# Minibinder variants against phosphoribosyltransferase

Target, phosphoribosyltransferase: MIKIDNKIHLYWSDIELLTDKLCEEIIKIPNVTHISGLSRGGLIPAVMVSHKLNLPYTDKILWSDDKVIRNTLLIDDICDSGETLYNSEAAITAVLHHKPHTAKFTPTAYAQRFDGDEWIIYPWEKSDSQAIQDYKLR

Starting binder: GRLSKDAVVAQFKAHIDAAGVSDSMRNIMHAFVTLEMNAVDDDGPESDREHKESVEFLTNFVDSFTRDYGNFVPFKLKH

Modelled complex:
Amino acid sequence: MIKIDNKIHLYWSDIELLTDKLCEEIIKIPNVTHISGLSRGGLIPAVMVSHKLNLPYTDKILWSDDKVIRNTLLIDDICDSGETLYNSEAAITAVLHHKPHTAKFTPTAYAQRFDGDEWIIYPWEKSDSQAIQDYKLR
Amino acid sequence: GRLSKDAVVAQFKAHIDAAGVSDSMRNIMHAFVTLEMNAVDDDGPESDREHKESVEFLTNFVDSFTRDYGNFVPFKLKH
Repeated sequence: MIKIDNKIHLYWSDIELLTDKLCEEIIKIPNVTHISGLSRGGLIPAVMVSHKLNLPYTDKILWSDDKVIRNTLLIDDICDSGETLYNSEAAITAVLHHKPHTAKFTPTAYAQRFDGDEWIIYPWEKSDSQAIQDYKLR
Repeated sequence: GRLSKDAVVAQFKAHIDAAGVSDSMRNIMHAFVTLEMNAVDDDGPESDREHKESVEFLTNFVDSFTRDYGNFVPFKLKH
């Protein structure tokens, strides 16, 4: 990762480490049978977790009596305000980054707590890519 | 003309394969490309917009991936 001004830019290698850490936390949650992702930022770590834990991916996260839906872990990239995860009404949630100082919702699991005010920029986000490239070339 | 979902997926997969990453990472990225394009409803009223948005998102995804792994070649969908 690299910090430029008030932004922390993550590399794909950072995502691999965060996803491994998140998997370590997820296996502690009883009865998780399926993985789902909150589009679009959550979809990438969800596919990575699904592959690493050999759990099927589903797009069904509705709260119903269906055992599959209630045992589905919903993954997002970050819980910053917590509003998106709160509004999803998912029973089991996980994120790469959790900001407890700003979030009104606490996910079931997270890979990394982040107490700073910096903006986290994931490698799949279209932003300052040229500035990062120029910095790497120095 | 709009390419079929299968044709789009095949082009993204070929580009990822050329990046020369581990088999595990390649399989993960193949699965992601497939899931993203399969979410597009070809028969829906928003199909052209959804298709375009998914291609743009996957292009950014693949470009960020190849940039970080050192074999950066910008992805361009071929018609």

All structures and binding effects described here are computed, not measured.

1. The swap F65V falls on binder helix 3, where the phenylalanine rests against target W12. The variant ranks better than the starting binder and becomes the reference, the design on which further swaps are made and judged. Valine also lies against W12, so the contacts alone do not explain the gain.

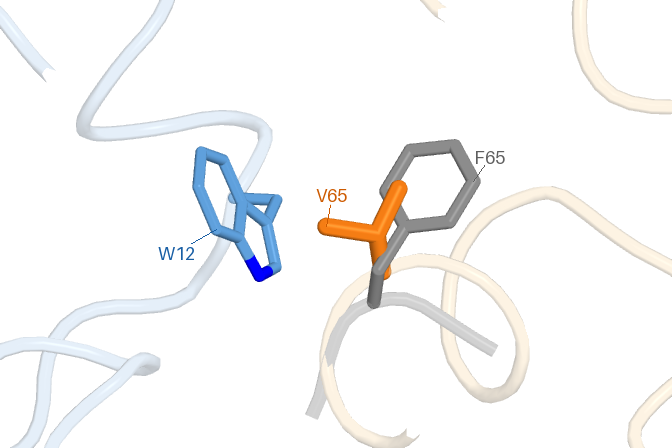
F65V beside target W12, with the old side chain in gray, the new one in orange and the target in blue. Here and below, any dashes link polar atoms that lie close in one sampled model; the description keeps to bonds found in a majority of the models.

2. N60D puts a negative charge on helix 3, replacing an asparagine that only grazes target W124. Predicted affinity decreases, and N60 stays. The aspartate lies against target K126, a pairing of opposite charges that looks favorable, but no salt bridge appears. One possibility is that the contact does not repay the cost of drawing a carboxylate out of water.

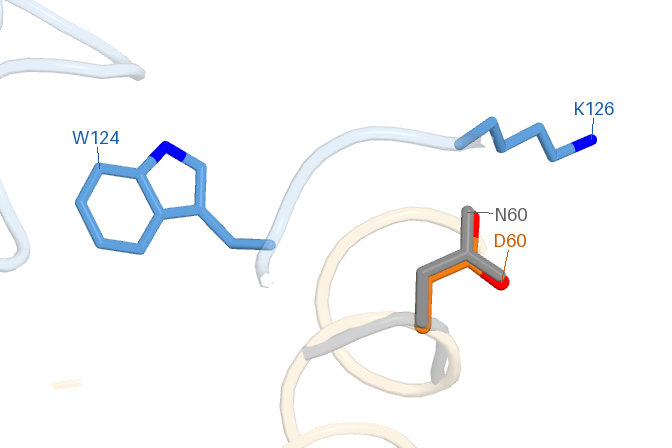
N60D with target W124 and K126.

3. F57W enlarges a helix 3 ring that contacts target R40, I44 and W124. The result is a poorer predicted binder, so the reference keeps F57. Tryptophan still meets R40 and I44 but loses W124, and the hydrogen bond from binder S54 to R40 disappears. The larger ring probably fits this space less well and disturbs the arrangement around the arginine.

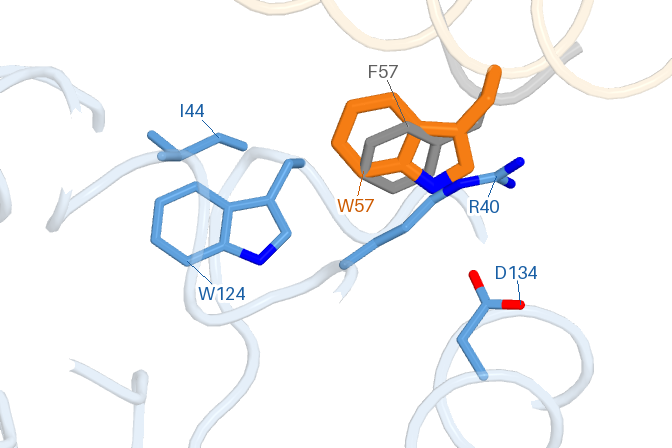
F57W among target R40, I44, W124 and D134.

4. S64L replaces a helix 3 serine that hydrogen bonds to target W12 and sits against target P123. This variant ranks far worse and is dropped. It cannot be placed reliably on the target, so its contacts are unknown. Leucine is bulkier and has no hydroxyl, which suggests both crowding and the loss of a useful polar contact.

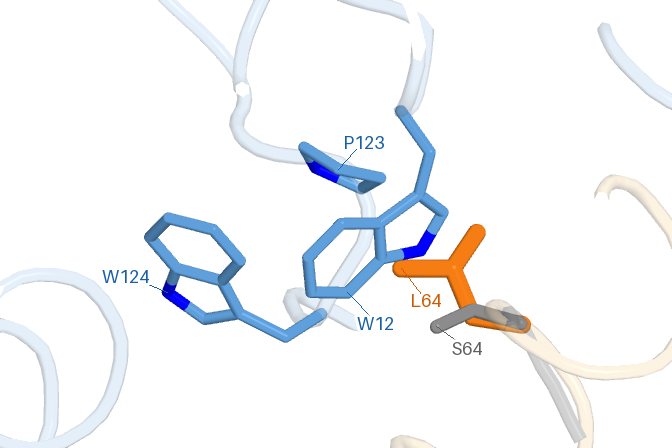
S64L overlaid on the reference pose, with target W12, P123 and W124.

5. V65Y puts an aromatic ring back on helix 3, where the valine touches target W12. Predicted affinity is about the same, and V65 remains. Tyrosine keeps the W12 contact, while binder F61 gains one with target W124. Since tyrosine does as well as valine, smaller size alone is unlikely to account for step 1.

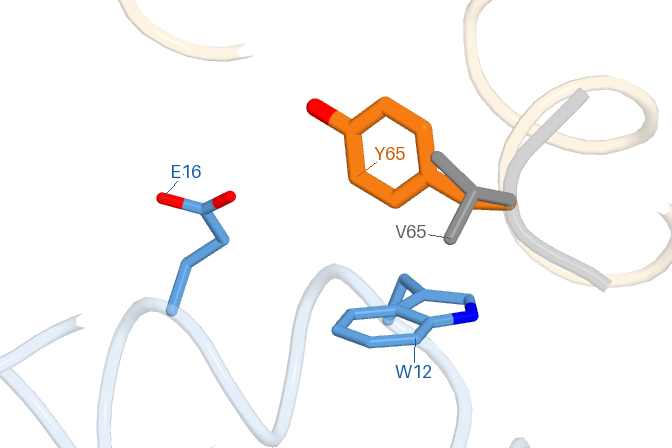
V65Y with target W12 and E16.

6. In S54Y, a large ring takes the place of the helix 3 serine that hydrogen bonds to target R40. The design ranks worse, leaving the reference as it is. Tyrosine leans against R40 without the hydrogen bond, and binder E36 loses its close packing with that arginine. The added bulk may interfere with the way E36 and R40 meet.

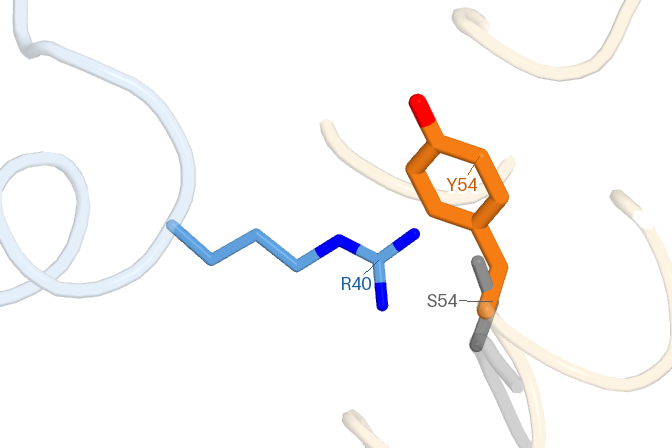
S54Y next to target R40.

7. D68E lengthens an acidic side chain on helix 3 that touches target W12 and hydrogen bonds to its backbone. Predicted affinity increases, and E68 joins V65 in the reference. Glutamate keeps both interactions, adds contact with target Y11, and hydrogen bonds to the backbone and side chain of target S13. The extra methylene likely lets the carboxylate reach more donors at the start of this target helix, where free backbone NH groups suit a negative charge.

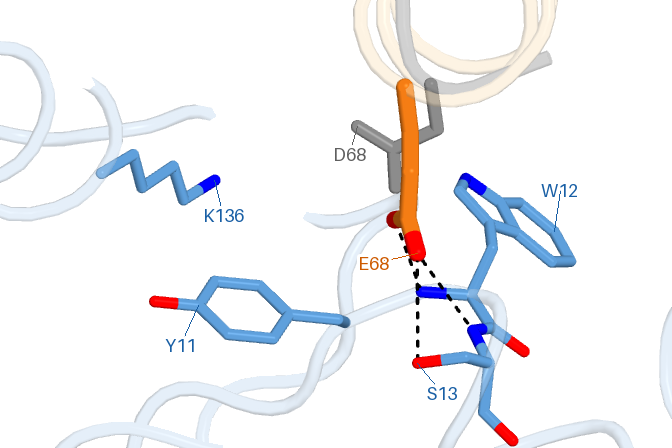
D68E with target Y11, W12, S13 and K136.

8. S64Y exchanges the helix 3 serine, which in this reference hydrogen bonds to target W12 and the backbone of target P123. The variant is a far poorer predicted binder and is set aside. No dependable bound arrangement emerges for it. Tyrosine has a hydroxyl but holds it much farther from the main chain, so this result and step 4 together suggest that there is room only for a small residue.

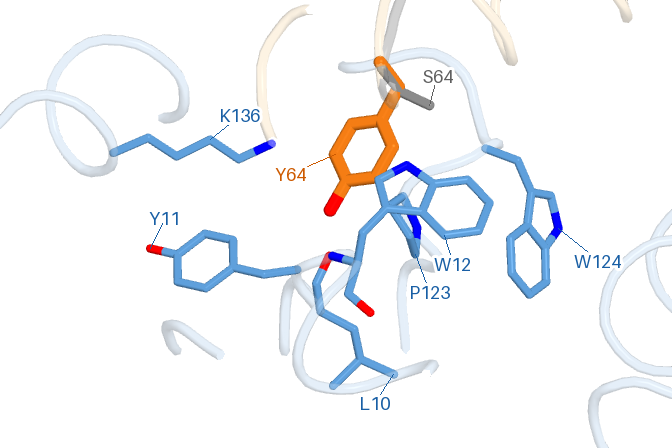
S64Y overlaid on the reference pose, with target L10, Y11, W12, P123, W124 and K136.

9. R67K trades one positive side chain for another on helix 3, where the arginine makes only glancing contact with target Q133. The ranking hardly moves, and R67 is retained. Lysine lies against Q133 and hydrogen bonds to it, and binder N60 picks up contact with target K126. These added polar contacts may be worth little more than the interactions with water that they replace.

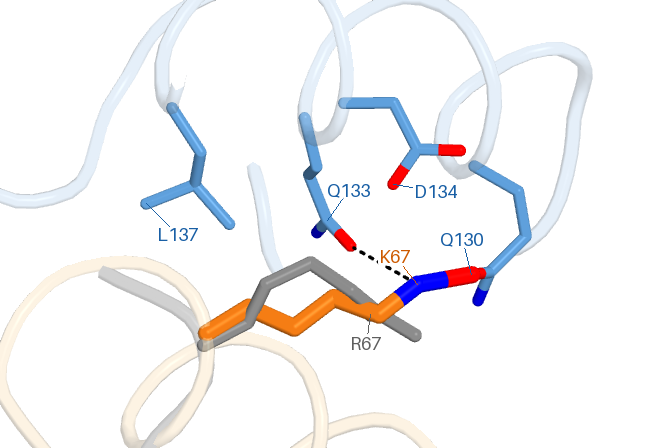
R67K near target Q130, Q133, D134 and L137.

10. E68I substitutes a branched hydrophobic residue for the helix 3 glutamate, which touches target Y11 and W12 and hydrogen bonds to W12 and S13. Predicted affinity decreases sharply, so E68 stays. The variant's position on the target is too uncertain to assign contacts. An isoleucine side chain cannot accept hydrogen bonds, which is a likely cause.

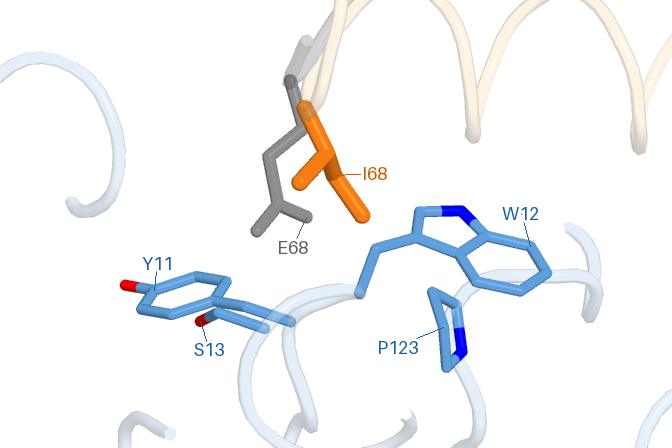
E68I overlaid on the reference pose, with target Y11, W12, S13 and P123.

11. E68M replaces the same glutamate, beside target Y11, W12 and S13, with a flexible, unbranched side chain. It too ranks far worse than the reference and is discarded. Again there is no trustworthy model of the complex. Methionine has a reach similar to glutamate's, so the missing carboxylate explains both losses more plausibly than shape does.

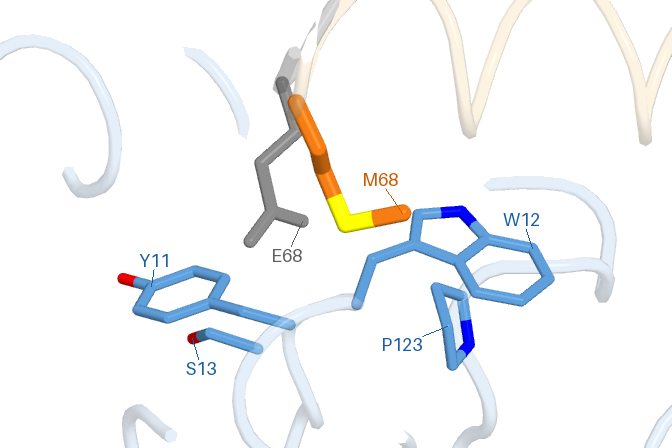
E68M overlaid on the reference pose, with target Y11, W12, S13 and P123.

12. S54A removes the hydroxyl from the helix 3 serine that hydrogen bonds to target R40. The variant is a comparable predicted binder, and the reference keeps S54. Alanine only brushes R40, while binder N60 gains contact with target K126. The hydrogen bond appears dispensable, which points to tyrosine's bulk as the problem in step 6.

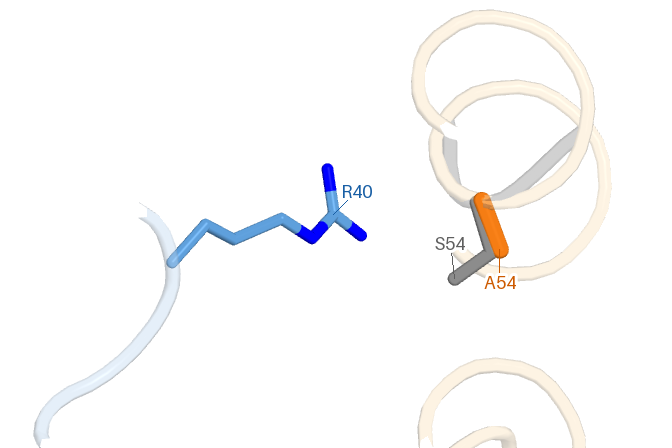
S54A next to target R40.

13. V65I adds one carbon to the helix 3 valine that rests on target W12. The two designs rank about equally, and valine is kept. Isoleucine makes the same contact, so the extra carbon seems neither to crowd W12 nor to add useful packing.

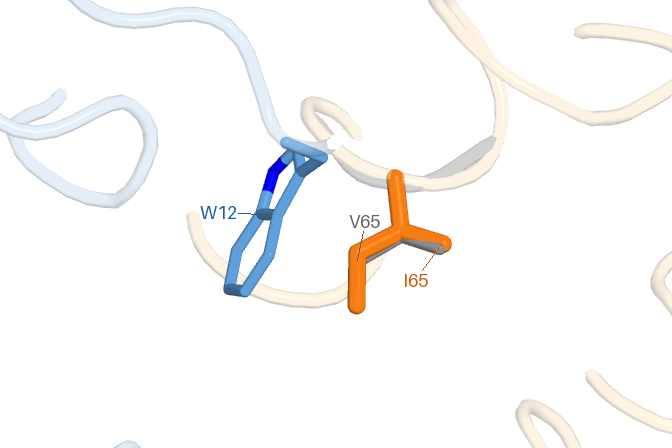
V65I beside target W12.

14. F32V shrinks a side chain on binder helix 2 that lies against target L43 and I44. Predicted affinity increases greatly, and this variant becomes the reference. Valine keeps both contacts and adds target V47, while binder L35 now meets L43 and binder S64 settles against target P123. Binder F57 loses target W124, and binder E68 loses its bond to the target S13 side chain. The compact valine probably lets helix 2 seat more snugly on this hydrophobic target helix, outweighing those losses.

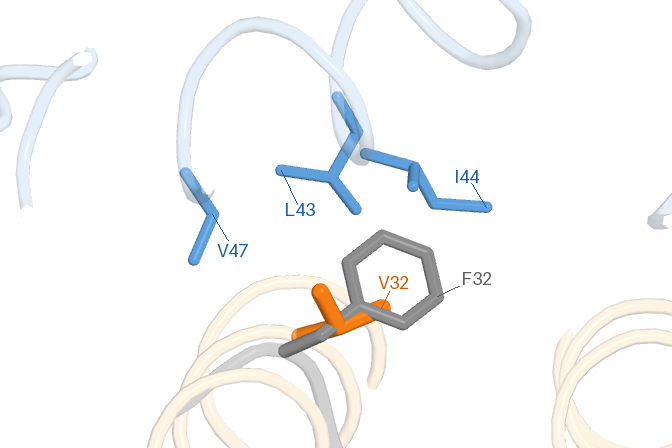
F32V with target L43, I44 and V47.

15. A18K introduces a positive charge on binder helix 1, at an alanine with no consistent target contact. Predicted affinity is essentially unchanged, and A18 stays. Lysine finds no lasting partner either, presumably because it lies outside the interface. Binder S64 loses its packing against target P123, at no evident cost.

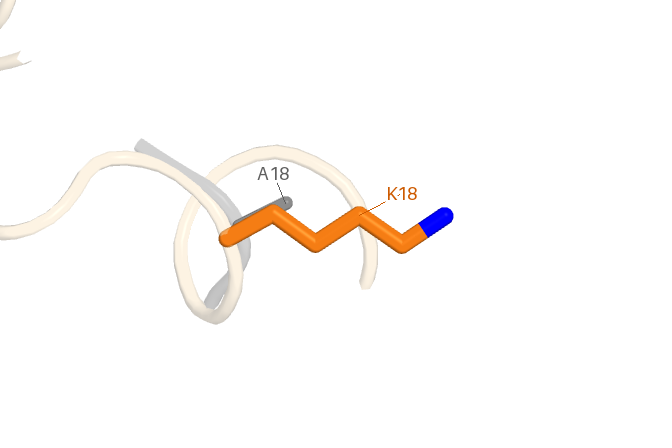
A18K, with no target residue near enough to draw.

16. P45E replaces a proline in a binder loop that has no stable contact with the target. The variant ranks about level with the reference and is not carried forward. Glutamate does not engage the target either, so the added charge and backbone freedom seem to matter little here.

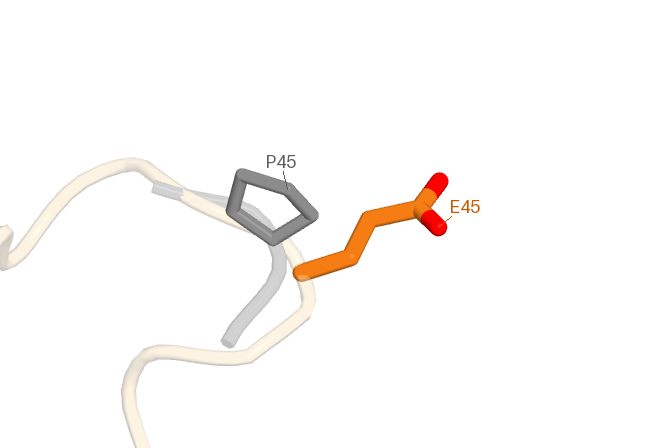
P45E, with no target residue close enough to show.

The best design overall carries F32V, F65V and D68E, ranks far better than the starting binder, and has a confidently predicted interface.

Final binder: GRLSKDAVVAQFKAHIDAAGVSDSMRNIMHAVVTLEMNAVDDDGPESDREHKESVEFLTNFVDSVTREYGNFVPFKLKH

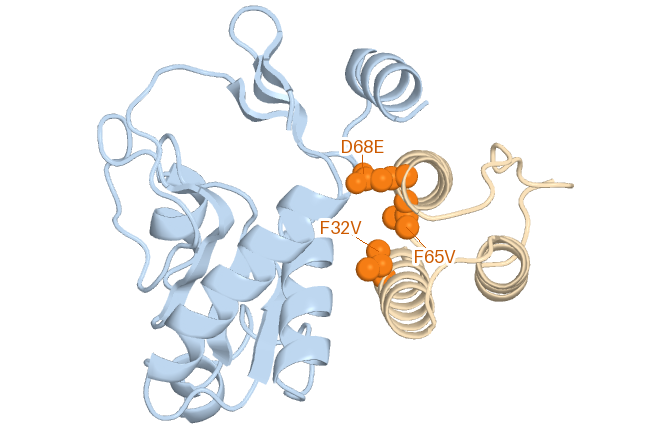
The final complex, with the target in pale blue, the binder in pale orange and the side chains changed by F32V, F65V and D68E as orange spheres.

Against this target, the predictions favor a hydrophobic face built from two binder helices. On helix 2, I28, V32 and L35 cover target L43, I44, V47, M48, H51 and Y57, with compact valine strongly preferred to phenylalanine at position 32. On helix 3, F57, F61 and V65 cover target R40, I44, W12 and W124. Binder position 57 does better with phenylalanine than tryptophan. Position 65 accepts valine, isoleucine or tyrosine, while phenylalanine does less well.

Among the polar positions, the predictions most clearly favor a small serine at binder position 64, bonding to target W12 and the P123 backbone, and a carboxylate at 68, preferably glutamate, to reach the backbone of target W12 and S13. Binder E36 and E56 form salt bridges with target R40 and K126 respectively, and binder Y69 hydrogen bonds to target S13 and E16, though no swap tests these three positions. The largest predicted penalties come from bulk at binder position 64 and hydrophobic residues at 68, with tyrosine at 54 and aspartate at 60 also disfavored.